Designing a minibinder for a YbjN domain-containing protein

The starting design is a 68-residue minibinder whose first strand lies alongside a strand of the target, a YbjN domain-containing protein.

Target sequence: MKYSNLMKERIRRVRVLFKELGYDILEGEKNADTYSAGFADSKGFQSAFFIDMDSKFLEIAFTFGFSSKLTGFIRKRLEEMLKICYEFGCYMNLEKNNGEITFSIFTKLYFSGLNYYSLRDTVNDFRECIDALKELLDIQNF

Starting design: KSVGILYEIPNLTPFERRVMEEALEEAERIIDESTDSPEETVRRAREAVERISREYGVDLSGIHILIV

This is the structural model for those sequences.
């Protein structure tokens, strides 16, 4: 499979910007129309980004999985989780596959507005969203 | 009260993914088979995850065992 010149340049540019922000790029996966890669800092944060050939934006995603025993726990917190995502300019998706439930937090940044500062701010807001969600989800109900 | 697992899904190598899957399976087995208190069940499941992490040298800090 071969990416267009535009796609190749977008991949190169995004990888450079993440590295300039101090992230390590984890080996990417190339599919027909999509490039994906992980990015991580030295303190243990790890997430992924995606570039689709036909898309005008870079997408960044973080995903949680959980056992079905936590369905009620998550359902009780869905409204607050949505409010947190809204506060930080993020969105979420919930999926169920083979008894495993996942929810993903996403944000996007249009290539027309992509630069060091916009990526920095987008990633920082995204990380704050994840931190707030982790705080909400790590609270034990005892 | 019950015990469940919430985990982060990072970009892992195939080896690291297999180790994570082993840890998740073992933690789930401990949770399912336990007759102990929820707190003791969590402690035992966390200990198992830590043991597997050390055995294979894979960071499994993204696995969270919760009481709900």
């Amino acid at each position: 499979m071969k990416y267009s010149n535009l796609m190749k340049e977008r991949i190169r540019r995004v990888r450079v910007l993440f590295k300039e922000l101090g992230y390590d790029i984890l080996e990417g996966e190339k599919n027909a129309d999509t490039y994906s890669a992980g990015f991580a800092d030295s303190k243990g944060f790890q997430s992924a980004f995606f570039i689709d050939m036909d898309s005008k934006f870079l997408e960044i995603a973080f995903t949680f999985g959980f056992s079905s025993k936590l369905t009620g726990f998550i359902r009780k917190r869905l409204e607050e989780m949505l409010k947190i995502c809204y506060e930080f300019g993020c969105y979420m998706n919930l999926e169920k596959n083979n008894g495993e439930i996942t929810f993903s937090i996403f944000t996007k940044l249009y290539f027309s507005g992509l630069n060091y500062y916009s990526l920095r701010d987008t990633v920082n807001d995204f990380r704050e969203c994840i931190d707030a969600l982790k705080e909400l989800l790590d609270i034990q109900n005892f | 009260k019950s015990v469940g697992i919430l985990y982060e899904i990072p970009n892992l190598t195939p080896f690291e993914r297999r180790v994570m899957e082993e840890a998740l399976e073992e933690a789930e087995r401990i949770i399912d088979e336990s007759t102990d208190s929820p707190e003791e069940t969590v402690r035992r499941a966390r200990e198992a995850v830590e043991r597997i992490s050390r055995e294979y040298g894979v960071d499994l800090s993204g696995i969270h065992i919760l009481i709900v």

Binder I5, Y7 and I9 form backbone hydrogen bonds with target S67, G65 and T63. The following loop reaches target G38 and Q46, the first helix meets target K69, and the second strand rests against target L70 and F73. All structures and binding effects here, however plausible, are computed rather than measured.

Each mutant is made from the best design so far and compared with it. Substitutions are in the binder and carry forward only where stated.

1. Problem: L6 packs against target F64, F66 and L137, while E39, in the second helix, makes no steady contact. Predict the effect of L6V and E39A on complex formation. Solution: It is predicted to be about the same. V6 keeps only target F66, so a smaller hydrophobic side chain apparently suffices.

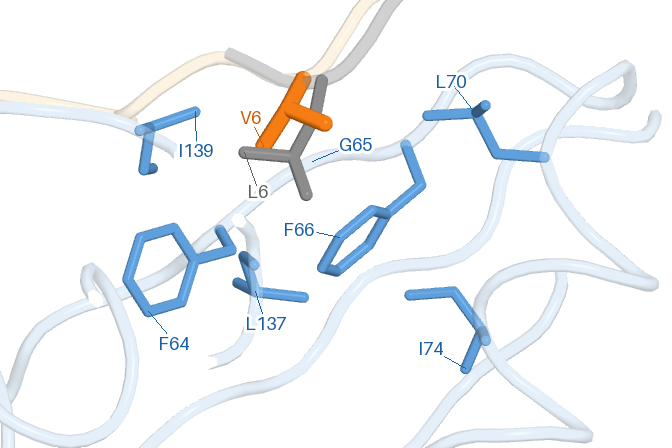
L6V beside target F64, F66 and L137, with the old side chain gray, the new one orange and target residues blue. Each close-up shows one of several predicted models, with close polar atoms joined by dashes; a bond that most other predictions lack is treated as absent in the text.

2. Problem: L6 sits among hydrophobic target residues, and I31 grazes target K69. How would binding shift with L6E and I31H? Solution: It is predicted to weaken sharply. The mutant has no reliable pose, plausibly because burying a charge at position 6 is costly.

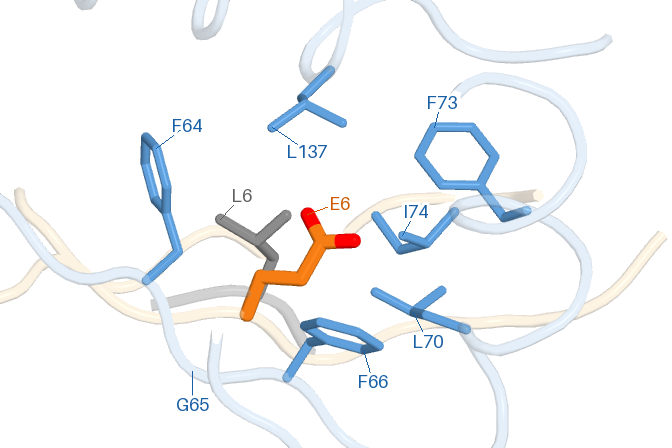
L6E, laid onto the earlier design's pose, near target F64, F66 and L137.

3. Problem: Y7 pairs with target G65 and hydrogen-bonds to target E100, while I67 has no steady contact. Suppose Y7E and I67V are introduced: what happens to binding? Solution: Little change is predicted. E7 keeps the pairing, and binder I9 gains packing on target G65. The lost hydrogen bond seems dispensable.

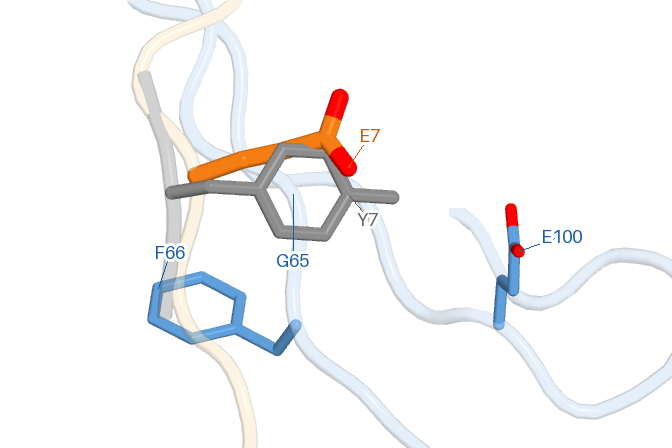
Y7E with target G65, F66 and E100.

4. Problem: L6 and I9 both pack on target F64, and D32 forms a salt bridge with target K69. Should L6T, I9N and D32E go into affinity maturation? Solution: No; predicted binding falls steeply, and no dependable pose emerges. Making the strand more polar may remove needed hydrophobic packing, though no substitution is isolated.

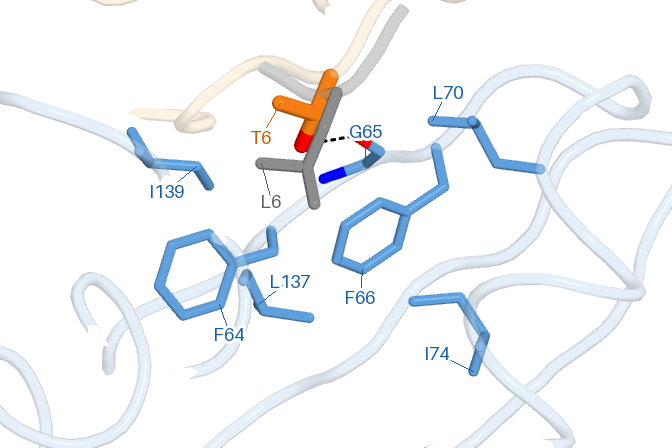
L6T with target F64, F66 and L137.

5. Problem: L6 and Y7 lie along target F64 to F66, and E28 brushes target S67 and K69. Is the L6R, Y7A, E28L mutant stronger or weaker? Solution: Much weaker, by prediction, with no trustworthy placement. A charge in the hydrophobic site at position 6 is again the likely cause.

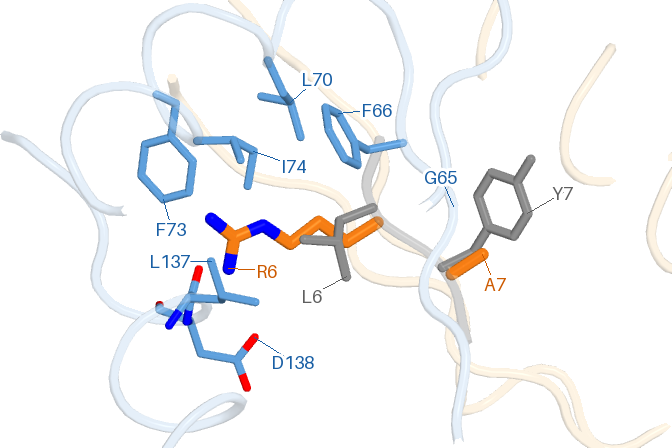
L6R and Y7A, laid onto the earlier design's pose, near target G65, F66 and L137.

6. Problem: Loop residue P10 packs on target Q46, and D32 bridges to target K69. Do P10I and D32T make a better or worse binder? Solution: Neither; predicted binding stays comparable. I10 still meets target Q46, T32 only skims target K69, and binder N11 leaves target G38. The salt bridge appears to contribute little.

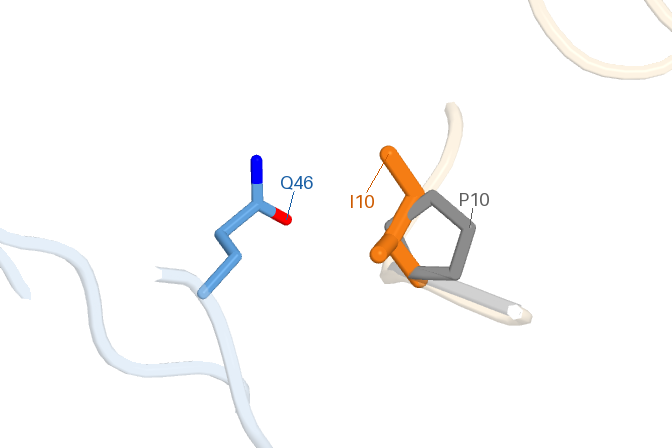
P10I beside target Q46.

7. Problem: N11 packs on target G38, and its backbone bonds to target Q46. K1 has no steady contact, and E28 lightly touches target S67 and K69. Predict the effect of K1R, N11I and E28Q. Solution: Complex formation is predicted to be essentially unaffected. I11 adds target A48, and Q28 brushes only target S67. The extra packing may be too modest to matter.

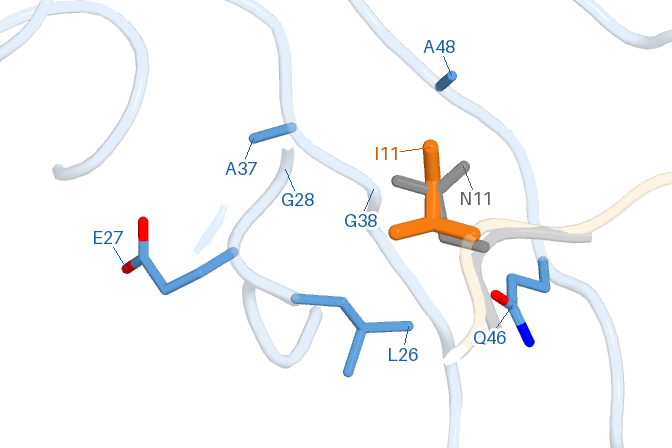
N11I with target G38, Q46 and A48.

8. Problem: Y7 meets target G65 and E100, while K1 and E39 have no steady contacts. How would binding shift with K1R, Y7L and E39R? Solution: It is predicted to weaken. L7 loses the bond to target E100, and binder P10 leaves target Q46. Mutant 3 tolerates losing that bond, so the contacts offer no clear explanation.

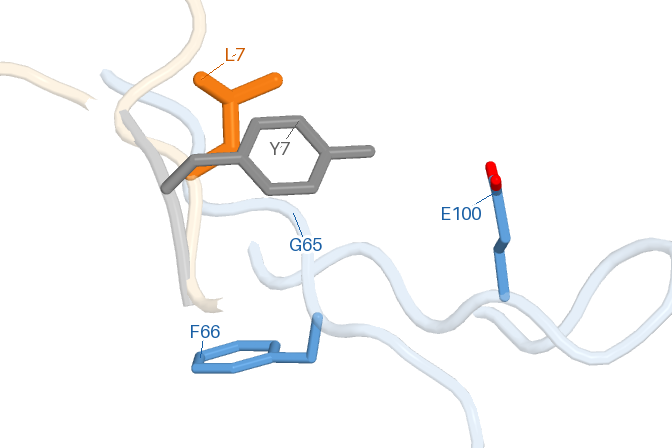
Y7L with target G65, F66 and E100.

9. Problem: Y7 touches target G65 and E100, P10 touches target Q46, and K1 has no steady partner. Suppose K1M, Y7N and P10N go in: what happens? Solution: Predicted binding barely moves. N7 loses target E100 but still pairs with target G65, and N10 keeps target Q46. Position 7 seems to contribute mainly its backbone.

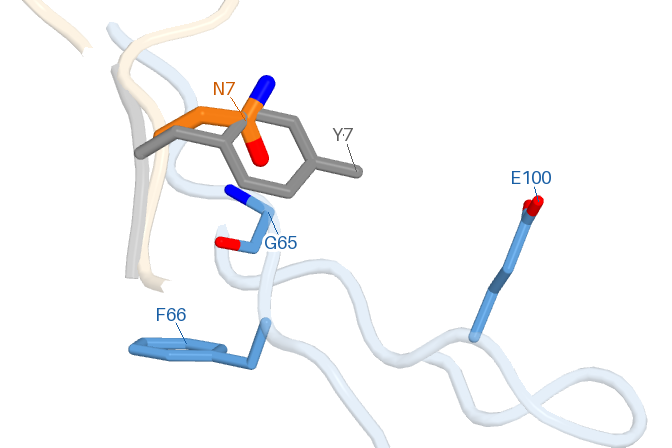
Y7N with target G65, F66 and E100.

10. Problem: I9 packs on target T63 and F64, N11 meets target G38 and Q46, and I31 grazes target K69. Should I9W, N11T and I31E go into affinity maturation? Solution: They are optional, as predicted binding is similar, and are not kept. W9 retains the strand pairing, and E31 packs on target K69, perhaps offsetting losses elsewhere: W9 and binder L6 leave target F64, and T11 loses target Q46.

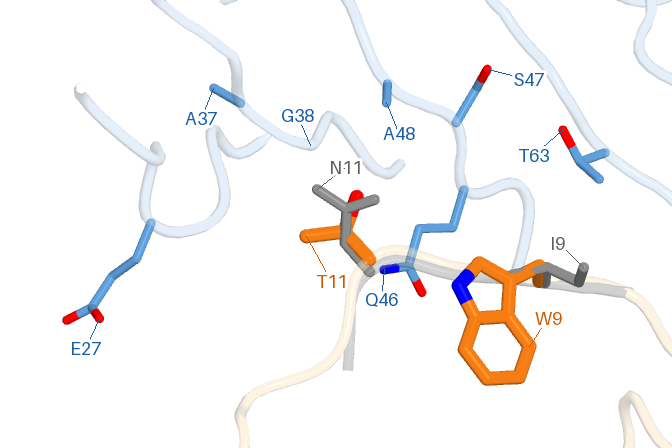
I9W and N11T with target G38, Q46 and T63.

11. Problem: In the first helix, I31 grazes target K69 and D32 bridges to it. Is the I31R, D32E mutant stronger or weaker? Solution: Weaker, by prediction. Neither new residue holds a steady contact. Since mutant 6 tolerates losing the bridge, repulsion between R31 and target K69 may contribute.

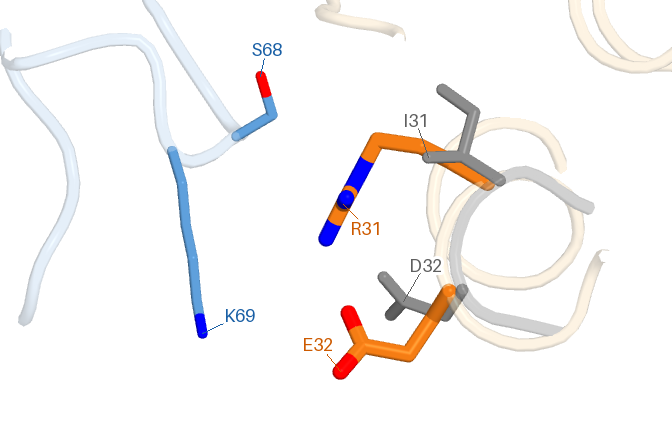
I31R and D32E near target S68 and K69.

12. Problem: E8 packs on target F62 and F64 and forms a salt bridge with target K134. N11 meets target G38 and Q46, and H64 has no steady contact. Do E8W, N11I and H64N make a better or worse binder? Solution: A worse one is predicted. W8 keeps only target F62, and I11 trades target Q46 for A48. Mutant 7 tolerates N11I, so suspicion falls on E8W.

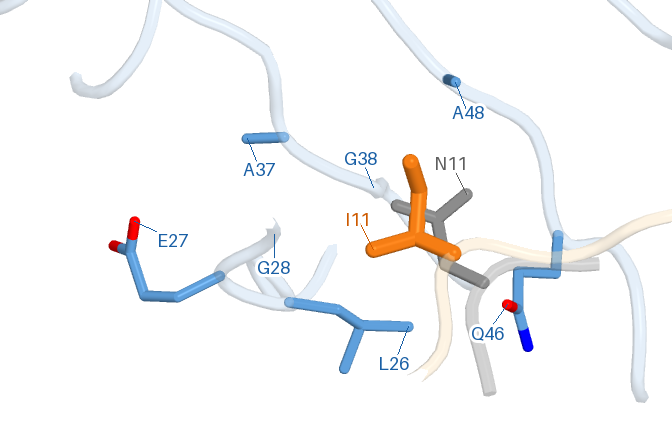
N11I with target G38, Q46 and A48.

13. Problem: E8 bridges to target K134, and L66, in the second strand, packs on target F73. Predict the effect of E8D and L66K. Solution: Complex formation is predicted to be disfavoured. K66 keeps target F73, bridges to target D138 and bonds to the nearby backbone, while binder N11 bonds to target L26. But D8 loses target F64 and K134, perhaps because aspartate is too short.

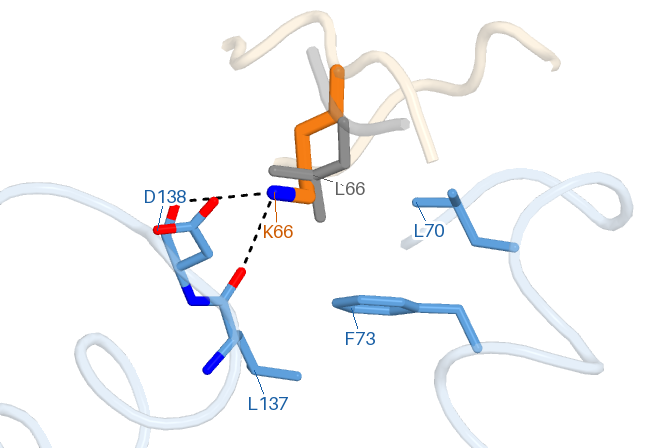
L66K with target F73, L137 and D138.

14. Problem: I5 hydrogen-bonds through its backbone to target S67, and I31 skims target K69. How would binding shift with I5T and I31S? Solution: No real shift is predicted. The contacts persist, as fits bonds that do not depend on the binder's side chain.

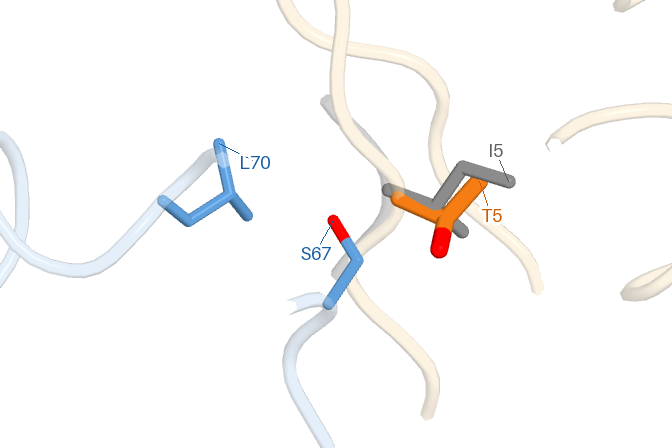
I5T with target S67 and L70.

15. Problem: G4 brushes target S67, K69 and L70, L6 packs on target F64, F66 and L137, and P38 has no steady contact. Suppose G4L, L6N and P38G are introduced: what happens? Solution: Binding is predicted to weaken greatly, with no convincing pose. A polar residue at position 6 fits the earlier pattern, though L4 might also crowd the interface.

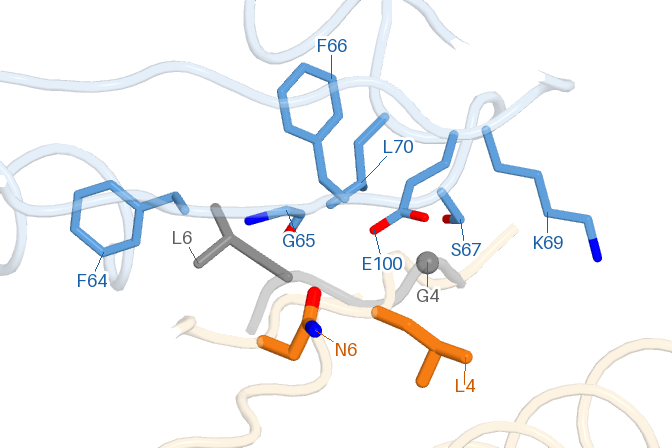
G4L and L6N, laid onto the earlier design's pose, near target F66, S67 and L70.

16. Problem: E8 meets target F62, F64 and K134, I31 grazes target K69, and R46 has no steady contact. Should E8Y, I31P and R46Q go into affinity maturation? Solution: No; they are predicted to undermine binding. Y8 keeps the aromatic packing but loses the salt bridge, and binder L6 leaves target F64. The missing charge is a likely cause, although proline may also disturb the helix.

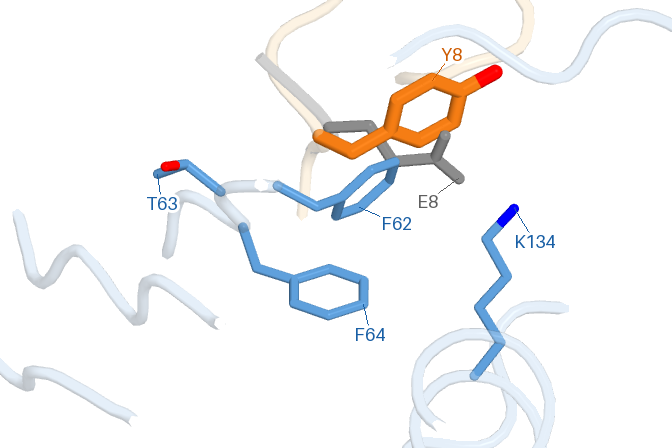
E8Y with target F62, F64 and K134.

17. Problem: S2 has no steady contact, N11 meets target G38 and Q46, and L66 packs on target F73. Is the S2T, N11F, L66M mutant stronger or weaker? Solution: Stronger, by prediction, and it becomes the best design so far. F11 spreads over target E27, G28, S36, A37, G38 and A48, keeping its backbone bond to target Q46. T2 gains target K69, M66 keeps target F73, and binder P10 leaves target Q46. Small target residues plausibly leave room for a flat ring, but the substitutions share the credit.

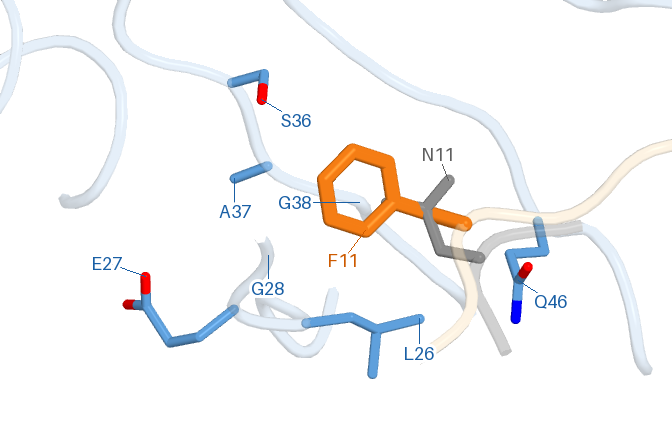
N11F with target E27, G28, S36, A37 and G38.

18. Problem: I9 pairs with and packs on target T63, while loop residue L12 has no steady contact. Do I9V and L12M make a better or worse binder? Solution: A better one is predicted, and both carry forward. V9 keeps the same contacts, and M12 makes no steady ones. Binder I5 gains packing on target S67, while binder E28 loses a salt bridge with target K69. These contacts do not clearly explain the gain.

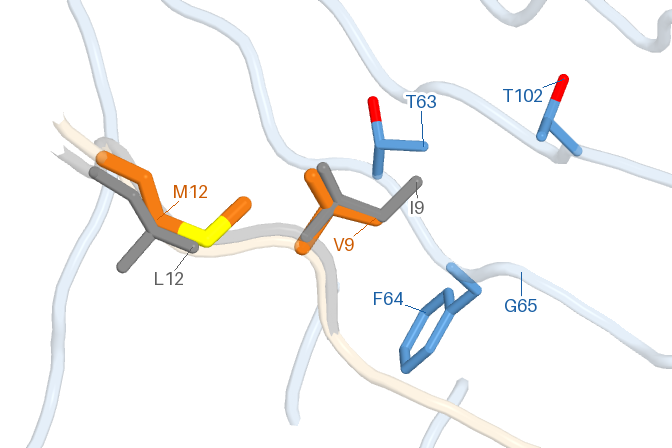
I9V and L12M near target T63, F64 and G65.

19. Problem: Y7 meets target G65 and E100, and E8 meets target F62, F64 and K134. Predict the effect of Y7F and E8S. Solution: Complex formation is predicted to be strongly disfavoured. F7 packs on target E100 instead of bonding to it, S8 keeps only target F62, and binder I5 stops packing on target S67. Every replacement of E8 loses the salt bridge and accompanies a decline, making E8S the likelier cause.

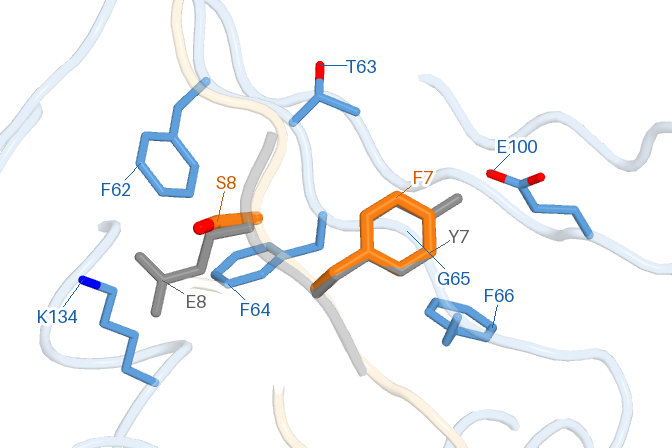
Y7F and E8S with target F62, F64, E100 and K134.

The best design overall is mutant 18, carrying S2T, I9V, N11F, L12M and L66M. It is predicted to bind far better than the starting design, with a confidently modelled interface.

Final design: KTVGILYEVPFMTPFERRVMEEALEEAERIIDESTDSPEETVRRAREAVERISREYGVDLSGIHIMIV

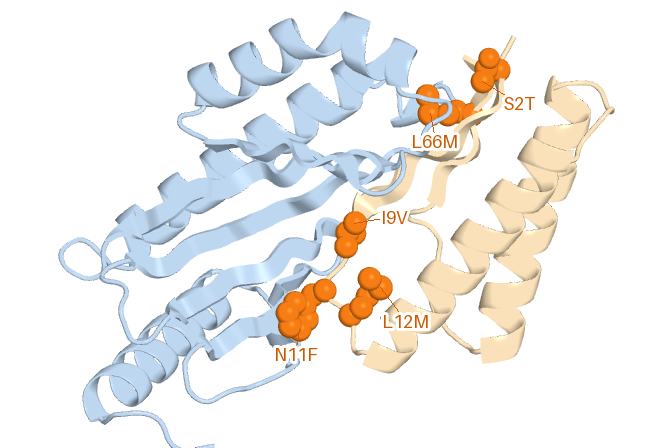
The final complex, with the target pale blue, the binder pale orange and side chains that differ from the start as orange spheres.

The predictions favour a binder strand paired with target T63, G65 and S67. Binder positions 5, 7 and 9 supply those backbone bonds and accept some side-chain variety, with valine at 9 in the best design. Position 6 calls for a hydrophobic residue such as leucine or valine against target F66. Position 8 favours glutamate, long enough to pack on target F64 and reach target K134.

Around that strand, the best design sets phenylalanine at 11 against target L26 and S36 to G38, methionine at 66 against target F73 and F142, and valine at 68 against target L70 and F73. Although each was tested only alongside other substitutions, the predictions argue against polar or charged residues at binder position 6, replacing binder E8 and, more tentatively, placing arginine beside target K69.